Q: How does a small helical binder grip a site that mixes greasy helix surfaces, aromatic loop residues and scattered charges? The target is the bacterial UPF0251 protein US54_C0010G0013.

Target sequence: MRPKLRRCLRFKPNVYYFKPQGIPLRQLEEVVILPDELEALKLYEVDGLDQKKAAVKMKISQPTFARILDSAIKKVVLAIIKGKSIRIEEK

Starting minibinder: SSPADRRMAEIITIISIALIRLIRRGKATEADVKRFIRNLRGMPAKFRRVVDVNVRAVEKAYREAKAAQ

Co-folded model of the target and the binder:
């Protein structure tokens, strides 16, 4: 069970779902892409920045950026291969 | 389009590029590619243009990876 930490927010963050067609969301396992993971994917994969420049934009070290990016790629990979839903949280 | 719609279009592009990366590394099966395309085509019609662009890119990457074997 996950901690209730997110319930302490003043309102729930914006949430987006990408899921397999024809299966109710409740019946799917889900993979959660966190806000910093989505930003790392965007900076690296969409904007085309190298990891050093992307890390500067996120105000983190390059090794921390690489860890976040690796986690995000693994999560997207898992969801695609295993047919899971992807829940995407926004800041 | 709304800010939320623009963000969803960006997300569609992000996950499509992630799959293309898997395809180029030989880590995606034909079944994985077909399943992803089917899921993209299930998106609301207002995203059809960005879906079509990314489906074409995924298909191209798969054809190129297959031809390189």
């Amino acid at each position: 069970m996950r901690p209730k930490l997110r319930r302490c927010l003043r309102f729930k963050p914006n949430v987006y779902y990408f899921k397999p067609q024809g299966i109710p969301l409740r019946q799917l396992e889900e993979v959660v892409i966190l806000p910093d993971e989505l930003e790392a994917l965007k900076l690296y994969e969409v904007d085309g920045l190298d990891q050093k420049k992307a890390a500067v934009k996120m105000k983190i070290s390059q090794p921390t950026f690489a860890r976040i990016l690796d986690s995000a790629i693994k999560k997207v990979v898992l969801a695609i291969i295993k047919g899971k839903s992807i829940r995407i949280e926004e800041k | 389009s709304s800010p939320a719609d623009r963000r969803m279009a960006e997300i569609i592009t992000i996950i499509s590029i992630a799959l293309i990366r898997l395809i180029r590394r030989g880590k995606a099966t034909e079944a994985d590619v077909k399943r992803f395309i089917r899921n993209l085509r299930g998106m609301p019609a207002k995203f059809r243009r960005v879906v079509d662009v990314n489906v074409r890119a995924v298909e191209k990457a798969y054809r190129e990876a297959k031809a390189a074997q």

A: It has to cover the nonpolar surface while leaving polar groups with partners or access to water. All structures and binding effects here are model predictions, not experimental measurements. Each candidate alters the baseline, the best binder so far, and is compared with it.

Q: Binder I15, in helix 1, rests against target F18 and V76. How does I15→Y compare with the start?

A: It probably underperforms, so isoleucine stays. Tyrosine has no reliably modelled placement. Its large, polar-tipped ring may fit this nonpolar spot poorly, but no contacts confirm that.

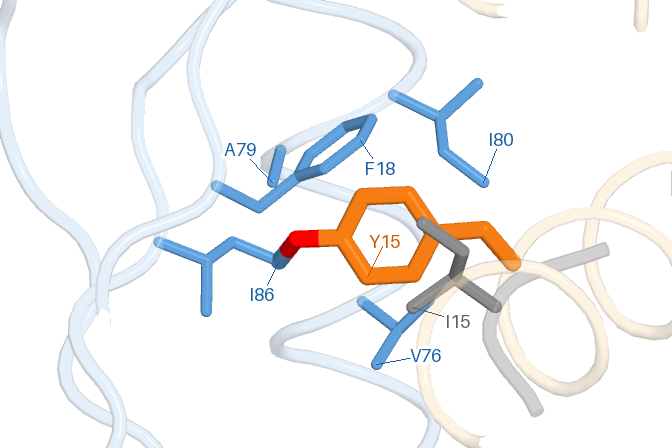
I15→Y near target F18, V76 and I80, with the old side chain gray, the new one orange and target residues blue. Throughout, dashed lines are the polar contacts of just the one model drawn; the text counts only contacts that most of the models share.

Q: Binder loop residue K27 grazes target I81. Does K27→L bind more tightly?

A: No, predicted binding is essentially unchanged, and the baseline stands. Leucine also only grazes I81, probably too lightly for its hydrophobicity to count. Binder I11 loses contact with target L38.

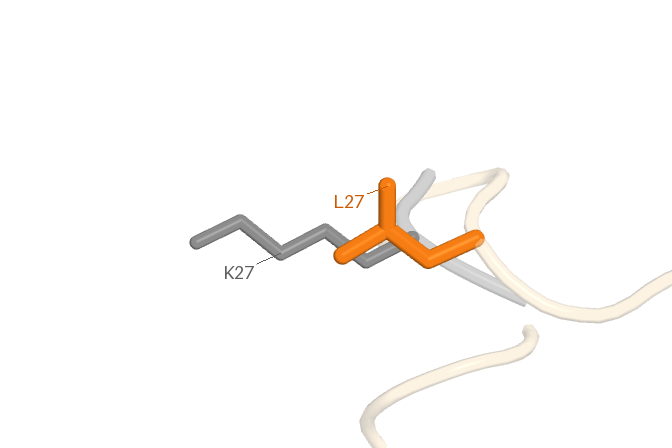
K27→L, with no target residue close enough to draw.

Q: Binder I11, in helix 1, touches target Y16, L38 and I88. Does I11→L reduce binding?

A: No, it greatly increases predicted binding and enters the baseline. Leucine lies against target strand residues I86 and I88, although packing loosens between binder R7 and target E90, and between binder A18 and target V76. The two side chains are equal in size, so leucine's branching probably suits this surface better.

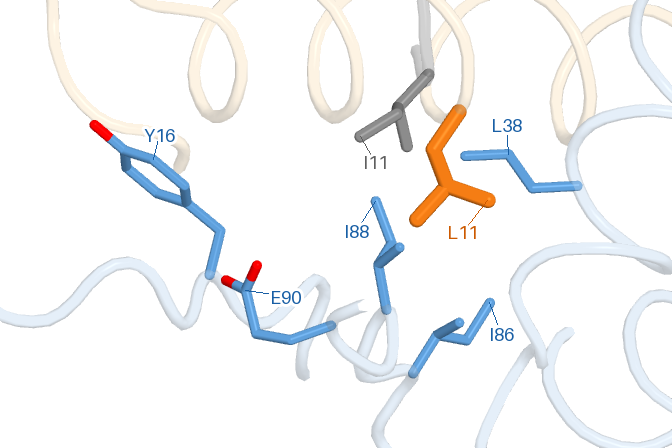
I11→L among target Y16, L38, I86 and I88.

Q: Binder G42, in helix 2, scarcely reaches target Q21. What does G42→A do?

A: It probably matches the baseline and is not kept. The added methyl group meets Q21, but so small a contact with a polar residue seems to be worth little.

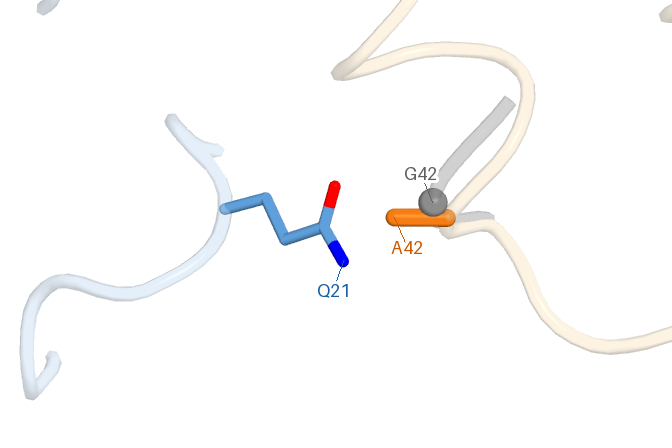
G42→A beside target Q21.

Q: Binder E59, in helix 3, has no lasting target contact. Is the E59→K candidate a tighter binder?

A: No, computed binding is about the same, so glutamate stays. Lysine does not engage the target either, which may explain why reversing the charge is tolerated. Binder R35 loses its hydrogen bond to the target I81 backbone without evident cost.

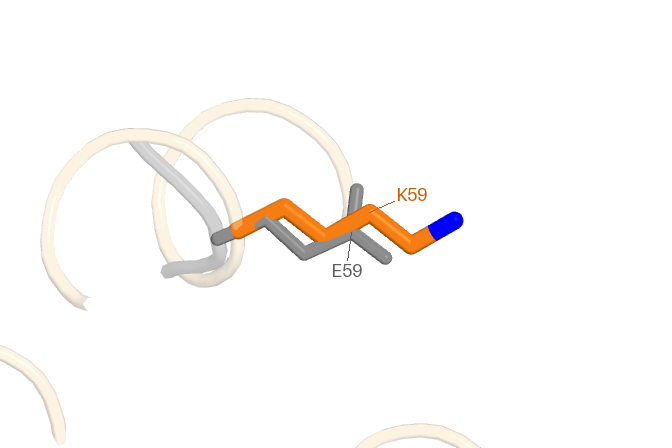
E59→K, with no target residue near enough to show.

Q: Binder M8, in helix 1, leans on target Y16. Does M8→I weaken binding?

A: Yes, predicted binding falls sharply, and methionine stays. Isoleucine's placement is uncertain, so the reason is tentative: a flexible, unbranched chain may settle against the ring in a way that a shorter, branched one cannot.

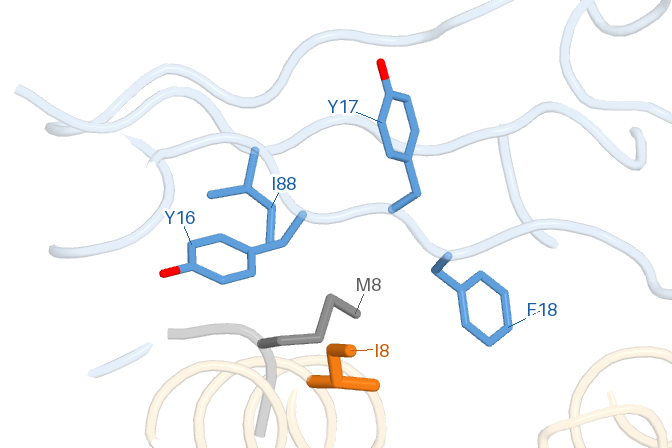
M8→I near target Y16, Y17, F18 and I88.

Q: Binder loop residue F47 also contacts target Y16. How does F47→I fare?

A: It probably falls far below the baseline and is dropped. Isoleucine makes no steady target contact, and new packing between binder I15 and target I80 does not compensate. Phenylalanine's reach and aromatic face appear to matter beside Y16.

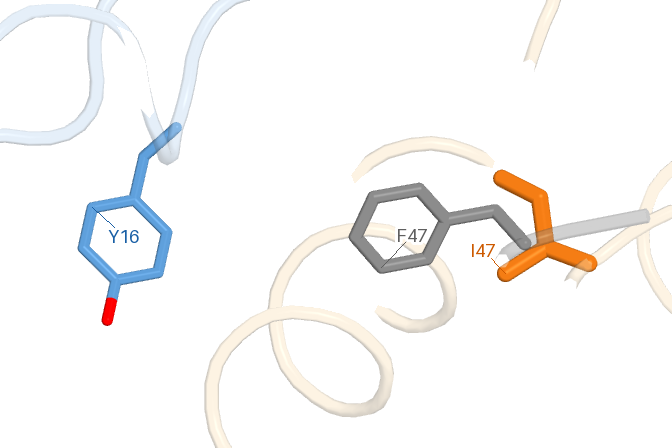
F47→I beside target Y16.

Q: Back at binder I15, against target F18 and V76, does I15→A tighten binding?

A: No, modelled binding is much weaker, so the baseline stands. Alanine only brushes target F18, V76 and I80, and binder R35 loses its hydrogen bond to the I80 backbone. In this baseline, the smaller side chain probably leaves nonpolar surface poorly covered.

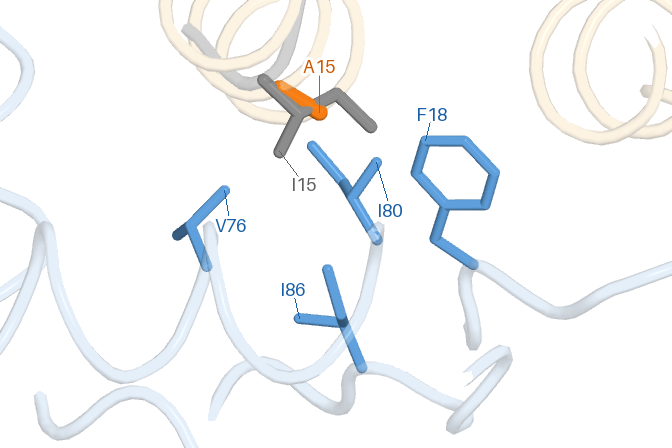
I15→A among target F18, V76, I80 and I86.

Q: In helix 1, binder A4 touches target Y16, while binder R7 touches target L38 and I88 and forms a salt bridge with E90. Does A4→R/R7→K reduce binding?

A: No, predicted binding holds, but without a gain the pair is not kept. R4 contacts target N14 and Y16, hydrogen-bonds to the N14 backbone and takes over the E90 bridge. K7 retains the L38 and I88 contacts, while binder R35 loses its bond to target I81. The interactions may simply be redistributed.

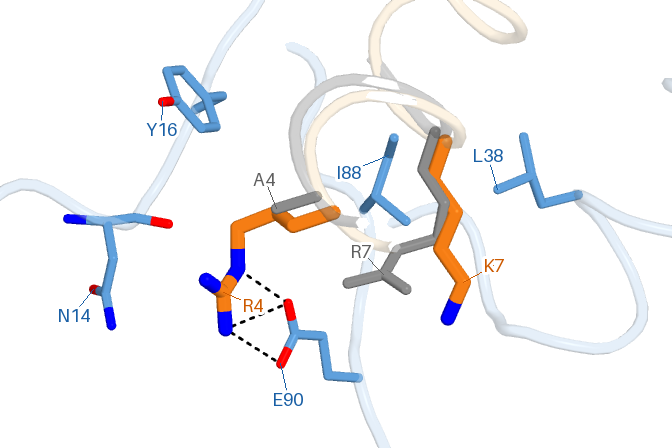
A4→R/R7→K near target N14, Y16, L38, I88 and E90.

Q: How does R7→K alone compare, given that arginine's contacts with target L38, I88 and E90?

A: It probably performs like the baseline, which keeps arginine. Lysine preserves both the packing and the salt bridge, and binder I17 gains contact with target V46. Either long, positively charged side chain seems adequate.

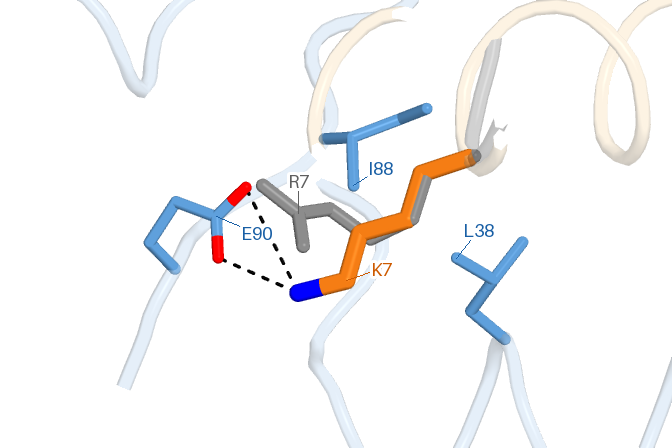
R7→K beside target L38, I88 and E90.

Q: Binder A18, in helix 1, only skims target V76 and I80. Does A18→L bind more tightly?

A: Yes, it is predicted to, and it joins the baseline. Leucine presses against target E45 and V76, probably filling space along the target's helices that alanine leaves open.

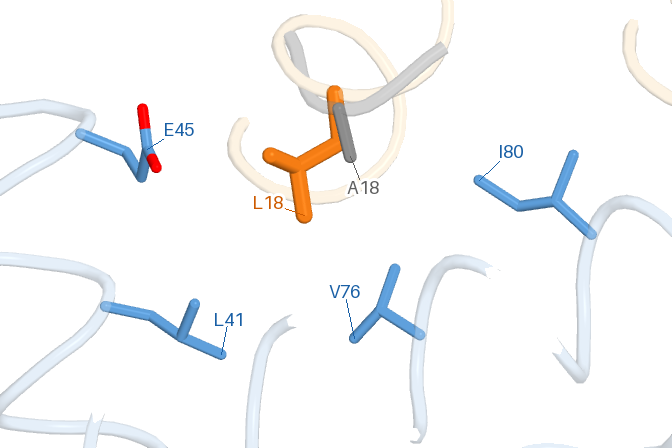
A18→L among target L41, E45, V76 and I80.

Q: Binder D32, in helix 2, makes marginal contact with target I81. Does D32→Q cost any binding?

A: No, computed binding improves, and the substitution is carried forward. Glutamine rests against I81 and hydrogen-bonds to its backbone. The likely advantage is a longer side chain whose neutral amide can donate a hydrogen bond, as charged aspartate cannot.

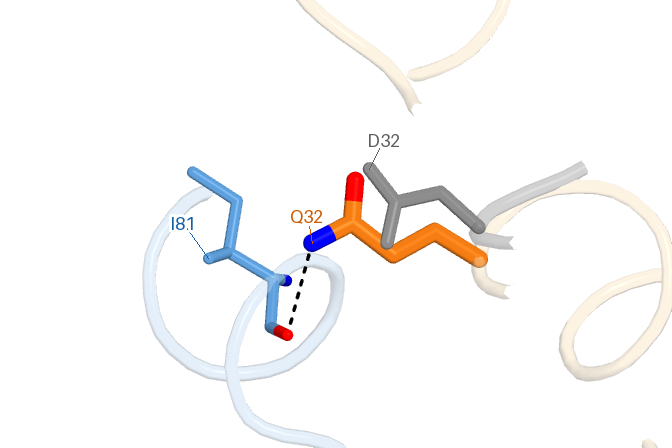
D32→Q beside target I81.

Q: Binder E10, in helix 1, lies against target K42, and binder R35, in helix 2, hydrogen-bonds to the backbone of target I80 and I81. What is the effect of E10→A/R35→M?

A: The candidate probably underperforms and is set aside. Neither new residue holds a target contact, and binder D5, I14 and L18 lose their packing with target Y16, K42 and E45, respectively. Removing polar partners plausibly hurts, but neither substitution can be blamed individually.

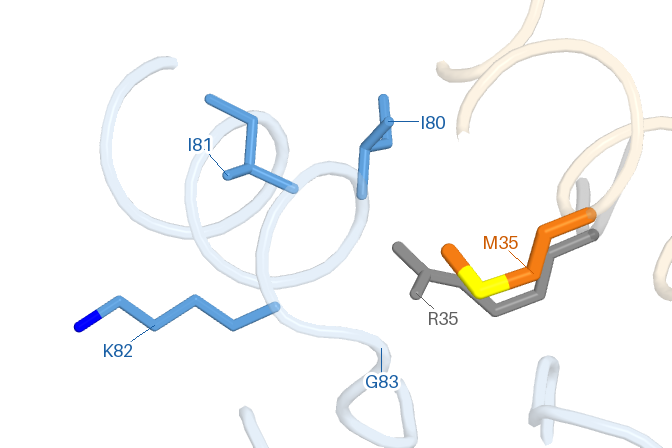
R35→M near target I80, I81, K82 and G83.

Q: Binder N39, in helix 2, sits against target loop residues F18, K19 and P20. Does N39→S strengthen binding?

A: No, expected binding is essentially unchanged, and the baseline stands. Serine keeps the F18 contact and hydrogen-bonds to the backbone of target K19 and Q21, while binder D5 and P44 lose packing with target Y16. The gains and losses may cancel.

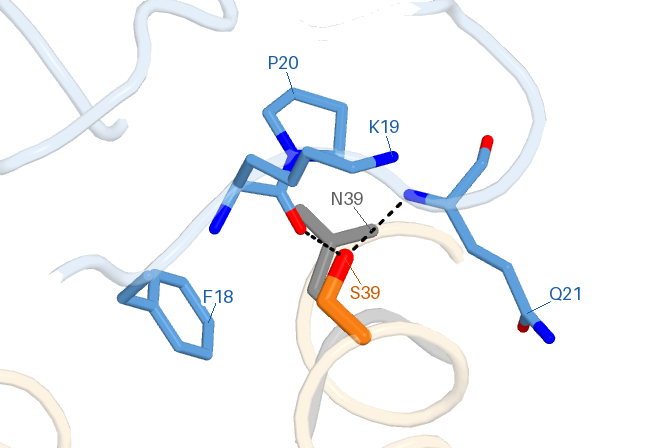
N39→S beside target F18, K19, P20 and Q21.

Q: Binder loop residue M43 touches target F18. Does M43→F reduce binding?

A: Yes, it lowers predicted binding, so methionine stays. Phenylalanine still meets F18, and binder M8 gains contact with target I88, but binder D5 and P44 lose packing with target Y16. The rigid ring may disturb the fit of the binder's loop.

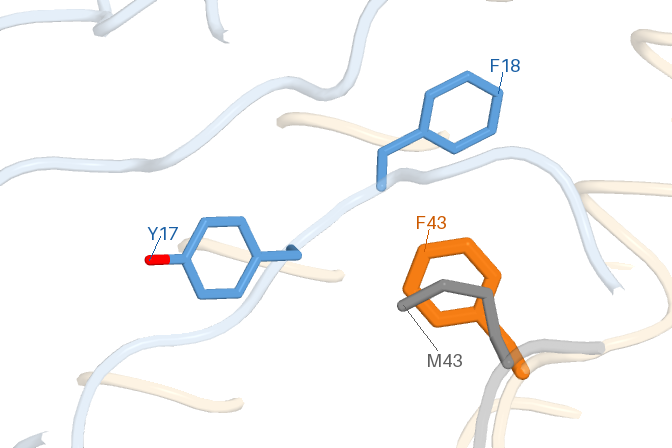
M43→F near target Y17 and F18.

Q: Binder I15 contacts target F18 and V76, and binder N39 contacts target F18, K19 and P20. How does I15→A/N39→S compare?

A: It probably outperforms the baseline, and both substitutions are kept. A15 only brushes target V76 and I80, while S39 touches target F18 and hydrogen-bonds to the K19 backbone. Binder R35 gains contact with target P20, and binder L18 leaves target E45, now lying against I73, V76 and V77.

Serine alone is neutral on this baseline, and alanine alone is very costly on an earlier one lacking L18 and Q32. Perhaps, with L18 covering nearby surface, a small residue at position 15 lets the helices settle differently. The contacts do not establish the cause.

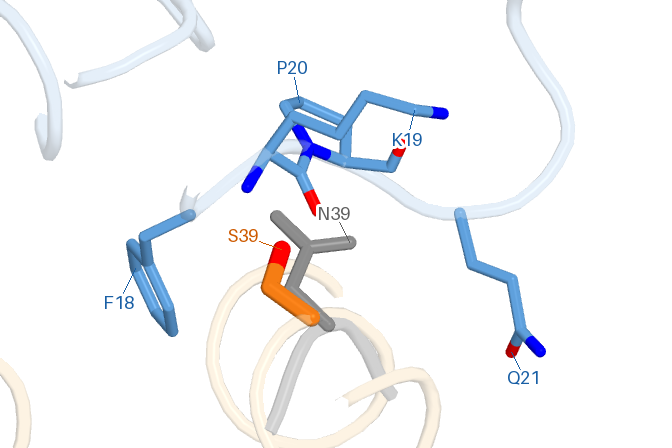
N39→S in the paired candidate, near target F18, K19, P20 and Q21.

Q: Which design is best overall?

A: The one carrying I11→L/I15→A/A18→L/D32→Q/N39→S. It is predicted to bind far better than the start, and its interface is modelled with confidence.

Its sequence: SSPADRRMAELITIASILLIRLIRRGKATEAQVKRFIRSLRGMPAKFRRVVDVNVRAVEKAYREAKAAQ

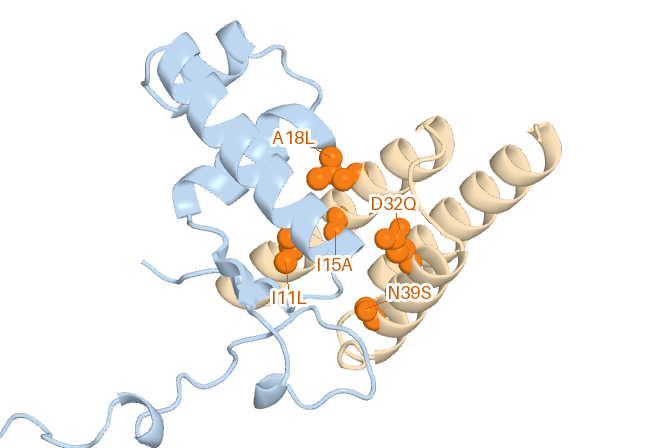
The final complex, with the target pale blue, the binder pale orange and side chains that differ from the start as orange spheres.

Q: What does this target want from a binder?

A: The predictions favor a closely fitted nonpolar core. Binder L11 meets target strand residues I86 and I88, while binder I14, L18, L19 and L22 cover the target's helices. Target Y16 is best served by flexible M8 and aromatic F47 on the binder, and target F18 by binder F36, L40 and M43.

Around that core, they favor hydrogen bonds to the target's backbone, from binder Q32 and R35 around target I81 and from binder S39 at target K19. Positive side chains at binder positions 7 and 21 pair with target E90 and E45. The substitutions at binder positions 27, 42 and 59 offer little.

They argue against isoleucine at binder position 8 or 47, phenylalanine at 43, tyrosine at 15, and removing E10 and R35 together. Alanine at 15 is favored only in the design that also has L18, Q32 and S39, so avoid shrinking a core side chain without considering what surrounds it.